# A nanobody against a bacterial ribonuclease P protein

On the ribonuclease P protein component from a Bacillota bacterium, charged groups, amides and nonpolar side chains lie side by side across helices and an adjoining loop. The chemical problem for a binder is to cover the nonpolar parts of this site without leaving polar groups buried and unpaired. The binder here is a 119-residue nanobody (VHH). All structures and contacts are modelled, and each substitution's effect is inferred from the computed interface, with nothing measured.

Target sequence: MEKIERLRKNEQFRRVFKSGKAFVGNKIVVYALENALSYSRVGITVSRKLGGAVERNQLKRIVREAWRAHEGELRKGFDLVLAPRMKAKTASFREISCELQQLLVKGNIIEIVARDGEKSDTAQEGKG

Starting nanobody: EVQLVESGGGVVQPGGSLRLSCAASGSITNVLLMAWYRQAPGKQRELVALIFDNGSTKSADSVKGRFTISRVNAKDTVYLQMNSLRPEDTALYYCYMQRLLGYRAVRYWGQGTLVTVSS

This is the structural model for those sequences.
């Protein structure tokens, strides 16, 4: 069973920033540091320069939801920090989700694998 | 509904080339990526190559330099150009698409097109 913990302490974030590798996109940056654990940890940080509390919380939620779409593909042993950039404020959820996925693949942090069952999902347009 | 239809498979000699195509039909919105997977008899399905909606690509190490994924401007068709084919490339090749429905990623698979590399 895969387990993903949250980064909680300022020191954990600081270590990832200092020692990790940065994968920079137009809308989001992914910082990744190998942690030598049997599981990964993920944190999200939103700079105060990106807006007031309400706006920053909305952006944090968007990034968290984009992350959740891909967390099942996460390789073990990484500390990750996800940091939206200014252009994320005007980006669609799809654009943020796509760029996040691209950066995670580029860093070899996730692997897109066939789903269990190997069938197309049922989709219904217009729900939203 | 989204449907993926592959074509271009067949029998080819080692060293030969094939071009697979995949057409998506239906109302196609919010695409995240399209990809080709393959499954040889008795093996697990594996990623061959993918193309993100922003045009970036990635290929499996086993096919780098030999296979190229590409997309036509209409965004409804993706191709896999397969060069320098080897017997170990023999497999059923599947088109794959991932798109967003709301906040959820949904995944679509084609029926597959068979590639046989034999001498």
């Amino acid at each position: 069973m895969e387990k993903i913990e949250r980064l909680r302490k300022n020191e954990q974030f600081r270590r990832v920033f200092k020692s990790g590798k940065a994968f920079v996109g137009n809308k989001i940056v992914v910082y990744a540091l190998e942690n030598a654990l049997s599981y990964s940890r993920v944190g999200i940080t939103v700079s105060r320069k990106l807006g007031g509390a309400v706006e920053r919380n909305q952006l944090k939620r968007i990034v968290r939801e984009a992350w959740r779409a891909h967390e099942g593909e996460l390789r073990k042993g990484f500390d990750l920090v996800l940091a939206p950039r200014m252009k994320a404020k005007t980006a669609s959820f799809r654009e943020i989700s796509c760029e996040l996925q691209q950066l995670l693949v580029k860093g070899n942090i996730i692997e897109i694998v066939a789903r269990d069952g190997e069938k197309s999902d049922t989709a219904q347009e217009g729900k939203g | 509904e989204v449907q993926l239809v592959e074509s271009g498979g067949g029998v080819v000699q080692p060293g030969g080339s094939l071009r697979l195509s995949c057409a998506a039909s239906g109302s196609i919105t919010n695409v995240l990526l399209m990809a080709w997977y393959r499954q040889a008899p008795g093996k697990q399905r594996e990623l061959v190559a993918l193309i993100f909606d922003n045009g970036s690509t990635k290929s499996a190490d086993s096919v780098k330099g030999r296979f190229t994924i590409s997309r036509v401007n209409a965004k409804d068709t993706v191709y896999l150009q397969m060069n320098s084919l080897r017997p170990e490339d023999t497999a059923l090749y599947y088109c794959y698409m991932q798109r967003l429905l709301g906040y959820r990623a949904v995944r679509y698979w084609g029926q597959g097109t068979l590639v046989t590399v034999s001498s």

Residues are numbered sequentially along each chain, not by an antibody scheme. Each mutant is built on and compared with the current lead, which at first is the starting nanobody.

## CDR3 and the polar contacts of CDR1 and CDR2

The first mutant carries Y108S in CDR3, where the tyrosine only grazes S120, D121 and A123 in the target's tail. Predicted binding is essentially unchanged, and the substitution is not kept. The serine brushes S120 alone, and the binder's R107 is no longer close to the like-charged R115 of the target. The ring seems to contribute little.

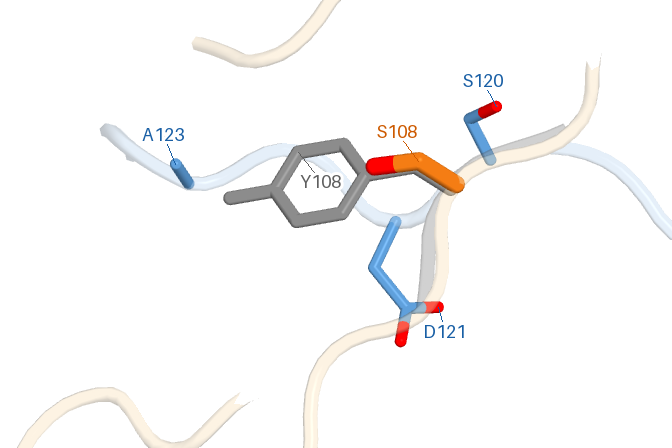
Y108S is shown with target residues S120, D121 and A123, with the old side chain in gray, the new one in orange and the target's residues in blue. Here and below, any dashes link polar atoms that lie close in one sampled model; the discussion ignores those that don't recur across predictions.

N30D places a negative charge in CDR1, where the asparagine lies against the target's R94. The calculation shows no real preference, so N30 stays. The aspartate keeps that packing and adds a salt bridge to R94. The binder's D53 already pairs with this arginine, which may leave little for another acid to gain.

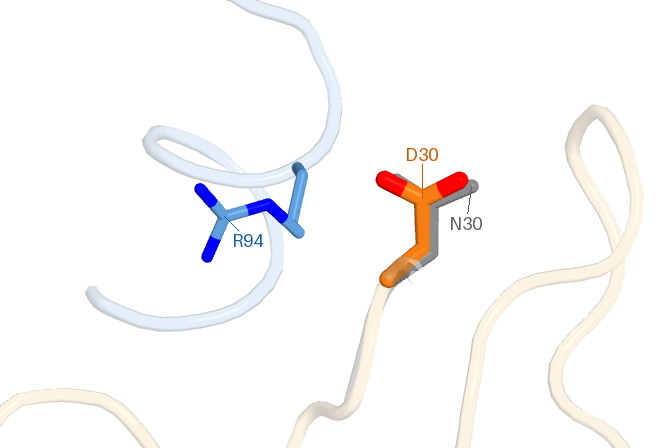
N30D is shown with the target's R94.

Y108Q replaces the same lightly touching CDR3 tyrosine with a flexible amide. This too is neutral in the calculation, and the current lead stands. The glutamine skims the target's S120 and D121, consistent with a position too peripheral for its chemistry to matter much.

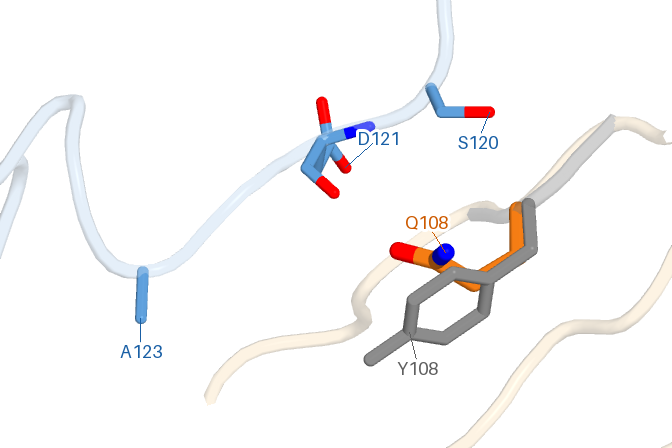
Y108Q is shown with target residues S120, D121 and A123.

Y103R changes a CDR3 tyrosine that rests on the target's F93. The substitution is predicted to strengthen binding, and this mutant becomes the current lead. The arginine still packs against F93 and also forms a salt bridge with the target's E65, while the binder's R107 is no longer near the target's R115. Arginine plausibly suits this spot because its long side chain can lie along an aromatic ring while carrying a positive charge toward a nearby acid.

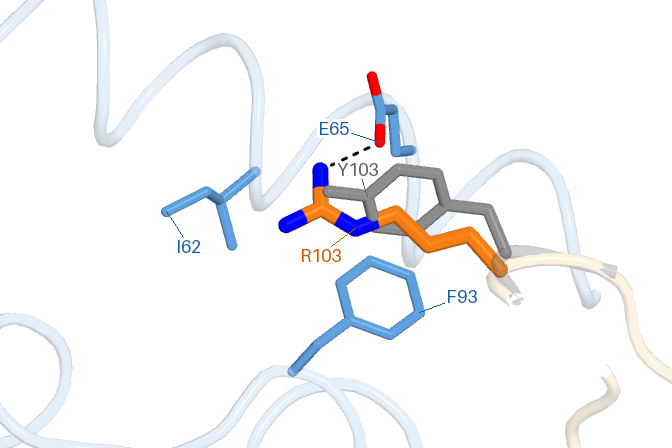
Y103R is shown with target residues I62, E65 and F93.

N30T puts a shorter, branched side chain in place of the CDR1 asparagine that packs on the target's R94. The calculation barely distinguishes it from the current lead, and it is set aside. The threonine only just reaches R94, but the backbone of the binder's V31 gains a hydrogen bond to that arginine. In CDR3, A105 loses contact with the target's A69. Position 30 appears tolerant of small polar residues.

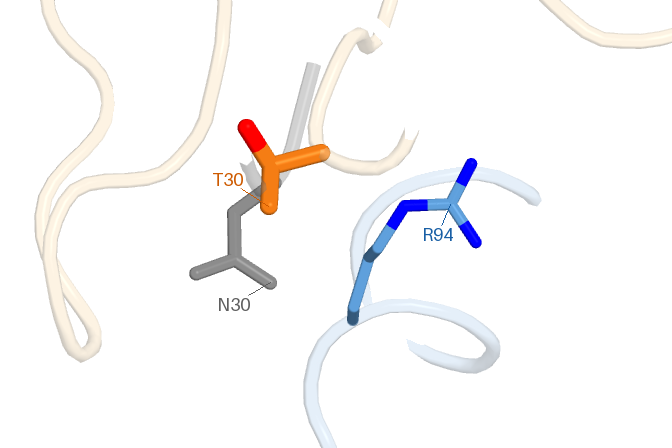
N30T is shown with the target's R94.

In CDR2, N54S shortens an asparagine that hydrogen-bonds to the target's Q102. Predicted binding holds steady, and N54 is retained. The serine makes the bond to Q102 itself, which suggests that either polar group can serve. The binder also loses the S56 hydrogen bond to Q102, the L32 contact with the target's S97 and the R107 salt bridge with the target's E73, without an evident net cost.

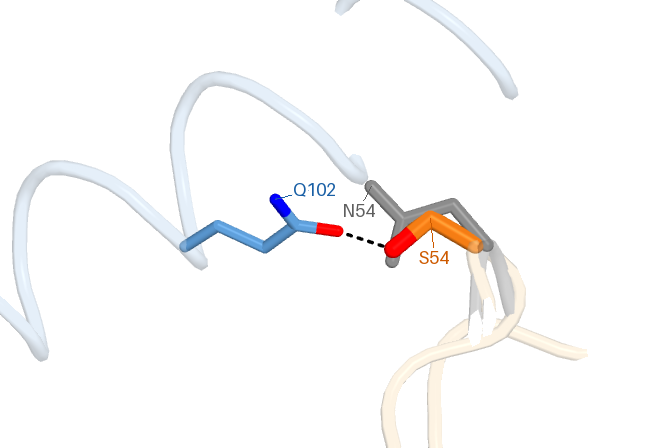
N54S is shown with the target's Q102.

## The helical face around the target's A69 and Q101

Q98N removes a methylene from the CDR3 glutamine that hydrogen-bonds to the target's Q101. The calculation favors this mutant, which takes over as the current lead with R103 and N98 together. The asparagine preserves the bond to Q101, and the new contacts arise at the binder's R107. That arginine gains a hydrogen bond to the backbone of the target's V113 and a salt bridge with E118, although it also comes near R115 again. The shorter amide may let CDR3 settle differently while still satisfying Q101.

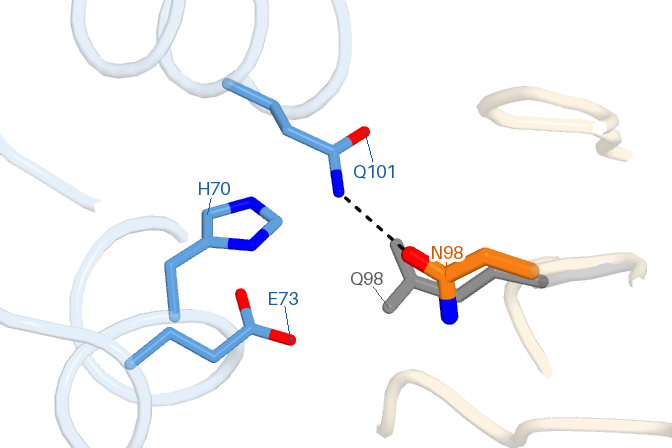
Q98N is shown with target residues H70, E73 and Q101.

L32F enlarges the CDR1 leucine that sits against the target's S97 and C98. It is predicted to weaken binding greatly and is dropped. The ring packs on the target's H70, C98 and Q101, and both the N98 hydrogen bond to Q101 and the S56 bond to Q102 disappear. The binder's N30 trades its packing on R94 for a backbone hydrogen bond. In this lead, the ring apparently finds room only by disturbing the polar contacts around it.

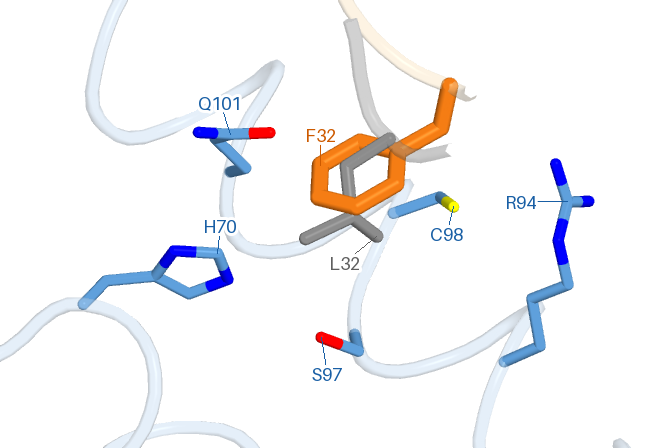
L32F is shown with target residues H70, R94, S97, C98 and Q101.

A105L extends the CDR3 alanine that touches the target's A69. Binding is predicted to strengthen, so L105 joins R103 and N98 in the current lead. The leucine still packs on A69, but the nanobody shifts its pose. CDR1 engages the target's R94 more fully, through hydrogen bonds from N30 and the V31 backbone and packing from L32. The binder's K58 stops packing on the target's V105, and R107 gives up its salt bridge with E118. Since the leucine gains no new partner, the benefit may come from better nonpolar cover of A69, from the reseating of CDR1, or both.

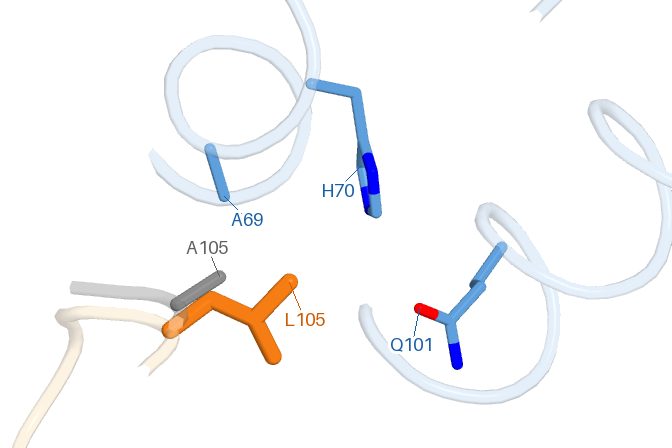
A105L is shown with target residues A69, H70 and Q101.

## Packing along the target's R94 to V105 helix and at I112

F52S removes the CDR2 ring that spans the target's Q101, Q102 and V105. The calculation disfavors the change, and F52 remains. The serine makes only glancing contact with Q102. A small hydroxyl side chain probably cannot replace a broad surface lying over the valine and the glutamine side chains.

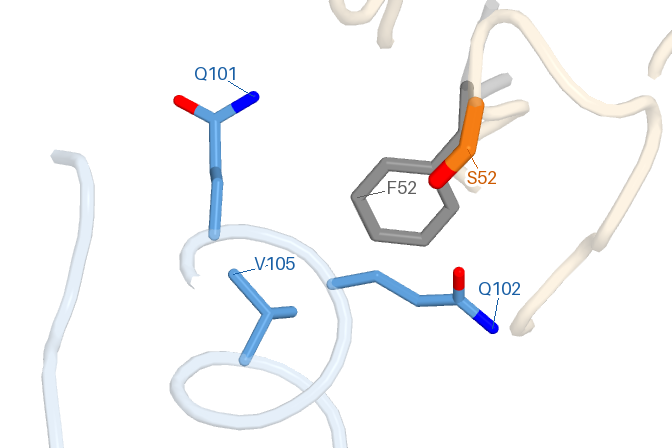
F52S is shown with target residues Q101, Q102 and V105.

L32N puts an amide of similar size in place of the CDR1 leucine, which now packs on the target's R94, S97 and C98. Predicted binding falls sharply, and the current lead is unchanged. The asparagine holds on to C98 alone. Also lost are the binder's hydrogen bonds from N30 to R94 and from N98 to Q101, along with the packing of L105 on the target's A69. Nonpolar packing at position 32 seems to help seat both CDR1 and CDR3.

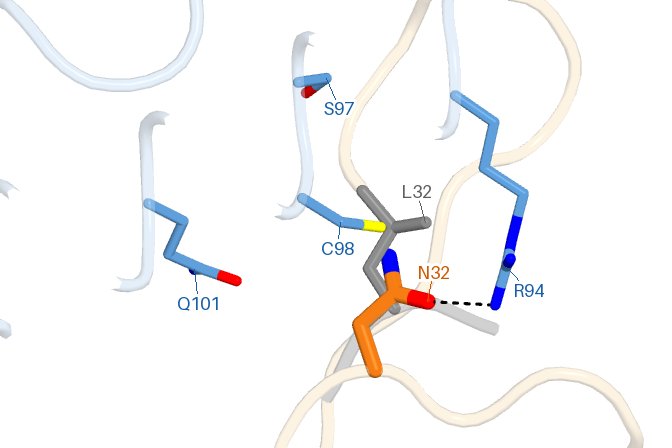
L32N is shown with target residues R94, S97, C98 and Q101.

L32F is now made in the lead that contains L105, replacing the leucine that lies on the target's R94, S97 and C98. This time the calculation rates it about level with the current lead, and L32 is kept. The ring maintains the leucine's contacts and adds Q101, while the binder loses the V31 backbone bond to R94 and the N54 bond to Q102. Unlike before, the ring stays off the target's H70 and the binder's N98 keeps its bond to Q101. The two L32F mutants differ only by A105L, so the pose that comes with L105 probably accommodates the ring.

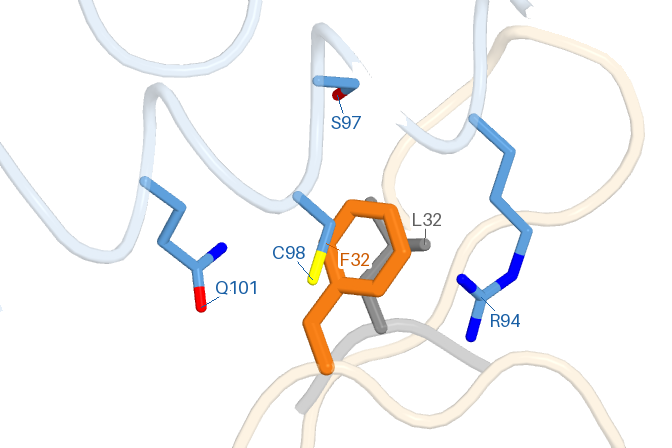
L32F is shown in the L105 background with target residues R94, S97, C98 and Q101.

At the base of CDR3, Y96E swaps an acid for the tyrosine that packs on I112 in the target's loop. The mutant is strongly disfavored by the calculation and is not carried forward. The glutamate finds no consistent partner on the target, and the binder's N30 loses its hydrogen bond to R94. The likely cost is twofold: nonpolar contact with the isoleucine is removed, and an unpaired charge is left in its place.

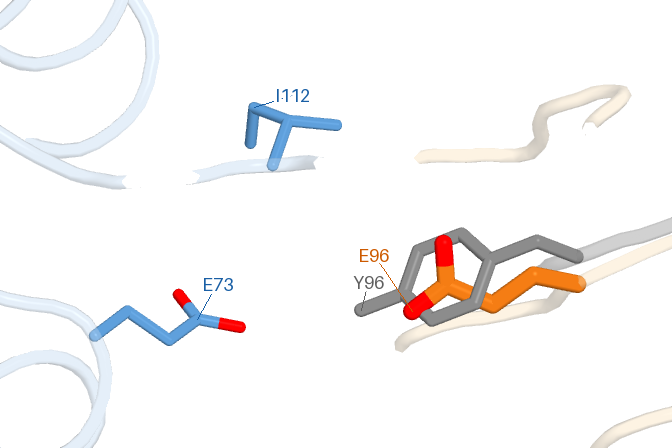
Y96E is shown with target residues E73 and I112.

F52T brings a small branched residue to the CDR2 position where phenylalanine covers the target's Q101, Q102 and V105. The calculation predicts much weaker binding, so the phenylalanine stays. The threonine packs only on Q102, and the binder's L105 picks up contact with the target's H70. As with serine, losing the cover over Q101 and V105 is the probable cause. The contacts do not explain why threonine fares worse than serine.

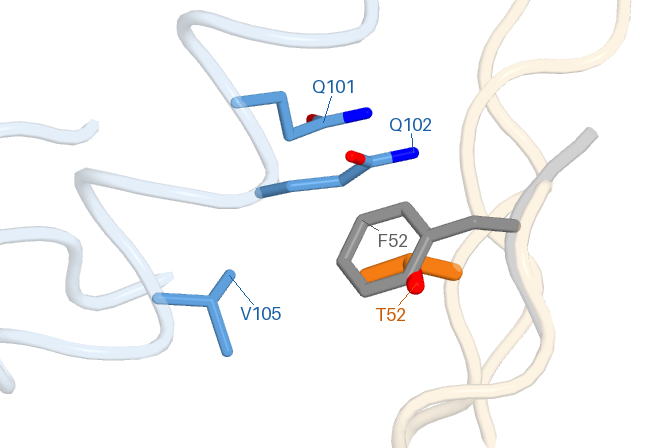
F52T is shown with target residues Q101, Q102 and V105.

L33K introduces a positive charge at the CDR1 leucine that packs on the target's Q101. It is predicted to weaken binding and is not adopted. The lysine still lies against Q101, but the pose shifts. In the binder's framework, Q44 meets the target's V113, and R45 and L47 form backbone hydrogen bonds with A114 and I112, respectively. Meanwhile the binder's Y37 and Y96 come off I112, and N54 loses its bond to Q102. The new backbone pairing apparently does not make up for these losses.

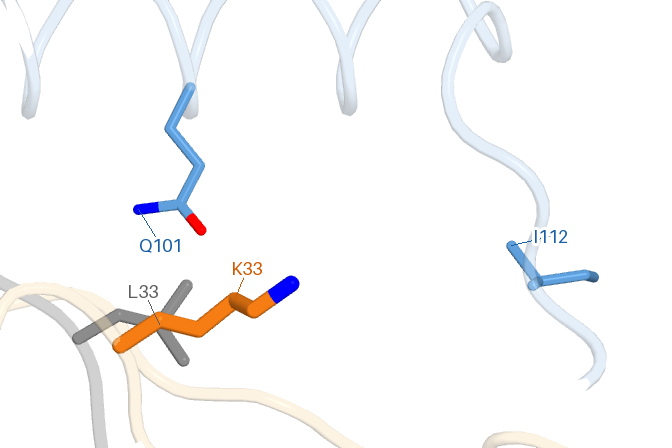
L33K is shown with target residues Q101 and I112.

L32R places a long, charged side chain where the CDR1 leucine packs on the target's R94, S97 and C98. A large loss of binding is predicted, and the leucine remains. The arginine hydrogen-bonds to S97 and Q101 and packs on S97 and C98, but no longer touches R94. The binder's N30 and V31 lose their bonds to R94, and L33 leaves Q101. Repulsion from R94 may contribute, although the result with uncharged asparagine suggests that polarity itself is poorly suited here.

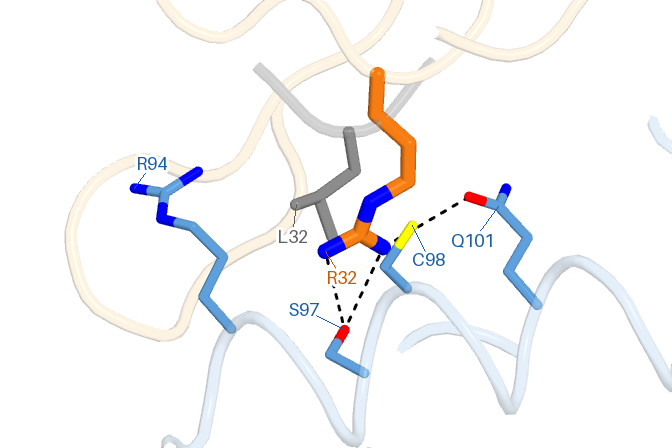
L32R is shown with target residues R94, S97, C98 and Q101.

L105Y replaces the CDR3 leucine on the target's A69 with a larger, hydroxyl-bearing ring. This mutant is disfavored by the calculation, leaving the current lead in place. The tyrosine packs on the target's A69, H70 and S97 and hydrogen-bonds to H70 and the S97 backbone. In CDR1, however, L32 loses S97 and the V31 backbone loses its bond to R94. The ring seems to intrude on surface that CDR1 was using, so a side chain between alanine and tyrosine in size fits better.

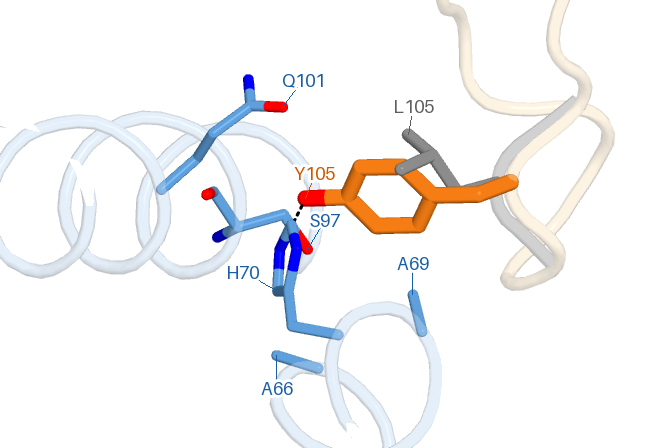
L105Y is shown with target residues A66, A69, H70, S97 and Q101.

## What the target asks of a binder

The best design combines Y103R, Q98N and A105L, all in CDR3. The calculation strongly favors it over the starting nanobody, though its interface is predicted with only moderate confidence.

Best design: EVQLVESGGGVVQPGGSLRLSCAASGSITNVLLMAWYRQAPGKQRELVALIFDNGSTKSADSVKGRFTISRVNAKDTVYLQMNSLRPEDTALYYCYMNRLLGRRLVRYWGQGTLVTVSS

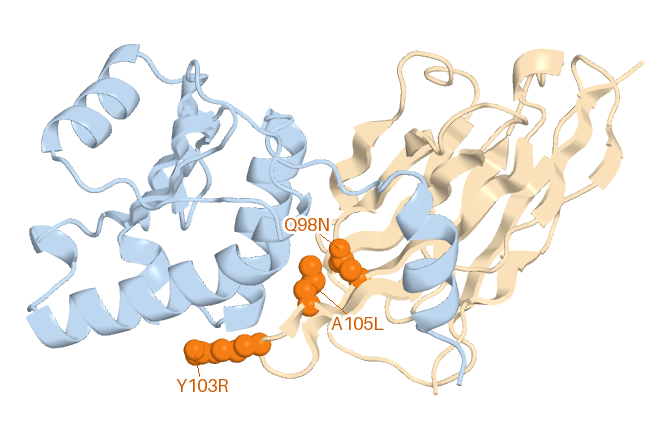
The whole final complex is shown with the target in pale blue, the binder in pale orange and the side chains that differ from the start as orange spheres.

The predictions favor a binder that packs closely along the target's helix from R94 to V105 and covers I112 in the loop beyond. That means leucine at binder position 32 against R94, S97 and C98, and leucine over lysine at 33 against Q101. It also means the rings of F52, over the target's Q101, Q102 and V105, and Y96, against I112. Phenylalanine at 32 is tolerated only in the L105 background, and brings no gain there.

Elsewhere in CDR3, the calculation prefers a short amide at 98 for the target's Q101, a medium-sized aliphatic residue at 105 for A69, and arginine at 103 against F93. The bridge from R103 to E65 is absent from the final model, so it should not be relied on. The modelled salt bridges from the binder's D53 to R94 and from R107 to E73 are present, but neither is tested by substitution. Binder positions 30, 54 and 108 accept the polar replacements tried.

The changes to avoid, on these predictions, are polar or charged residues at binder position 32, lysine at 33, an acid at 96, small polar residues at 52 and tyrosine at 105. Added hydrogen bonds are a poor guide on this surface when they come at the expense of existing packing or of CDR1's hold on the target's R94.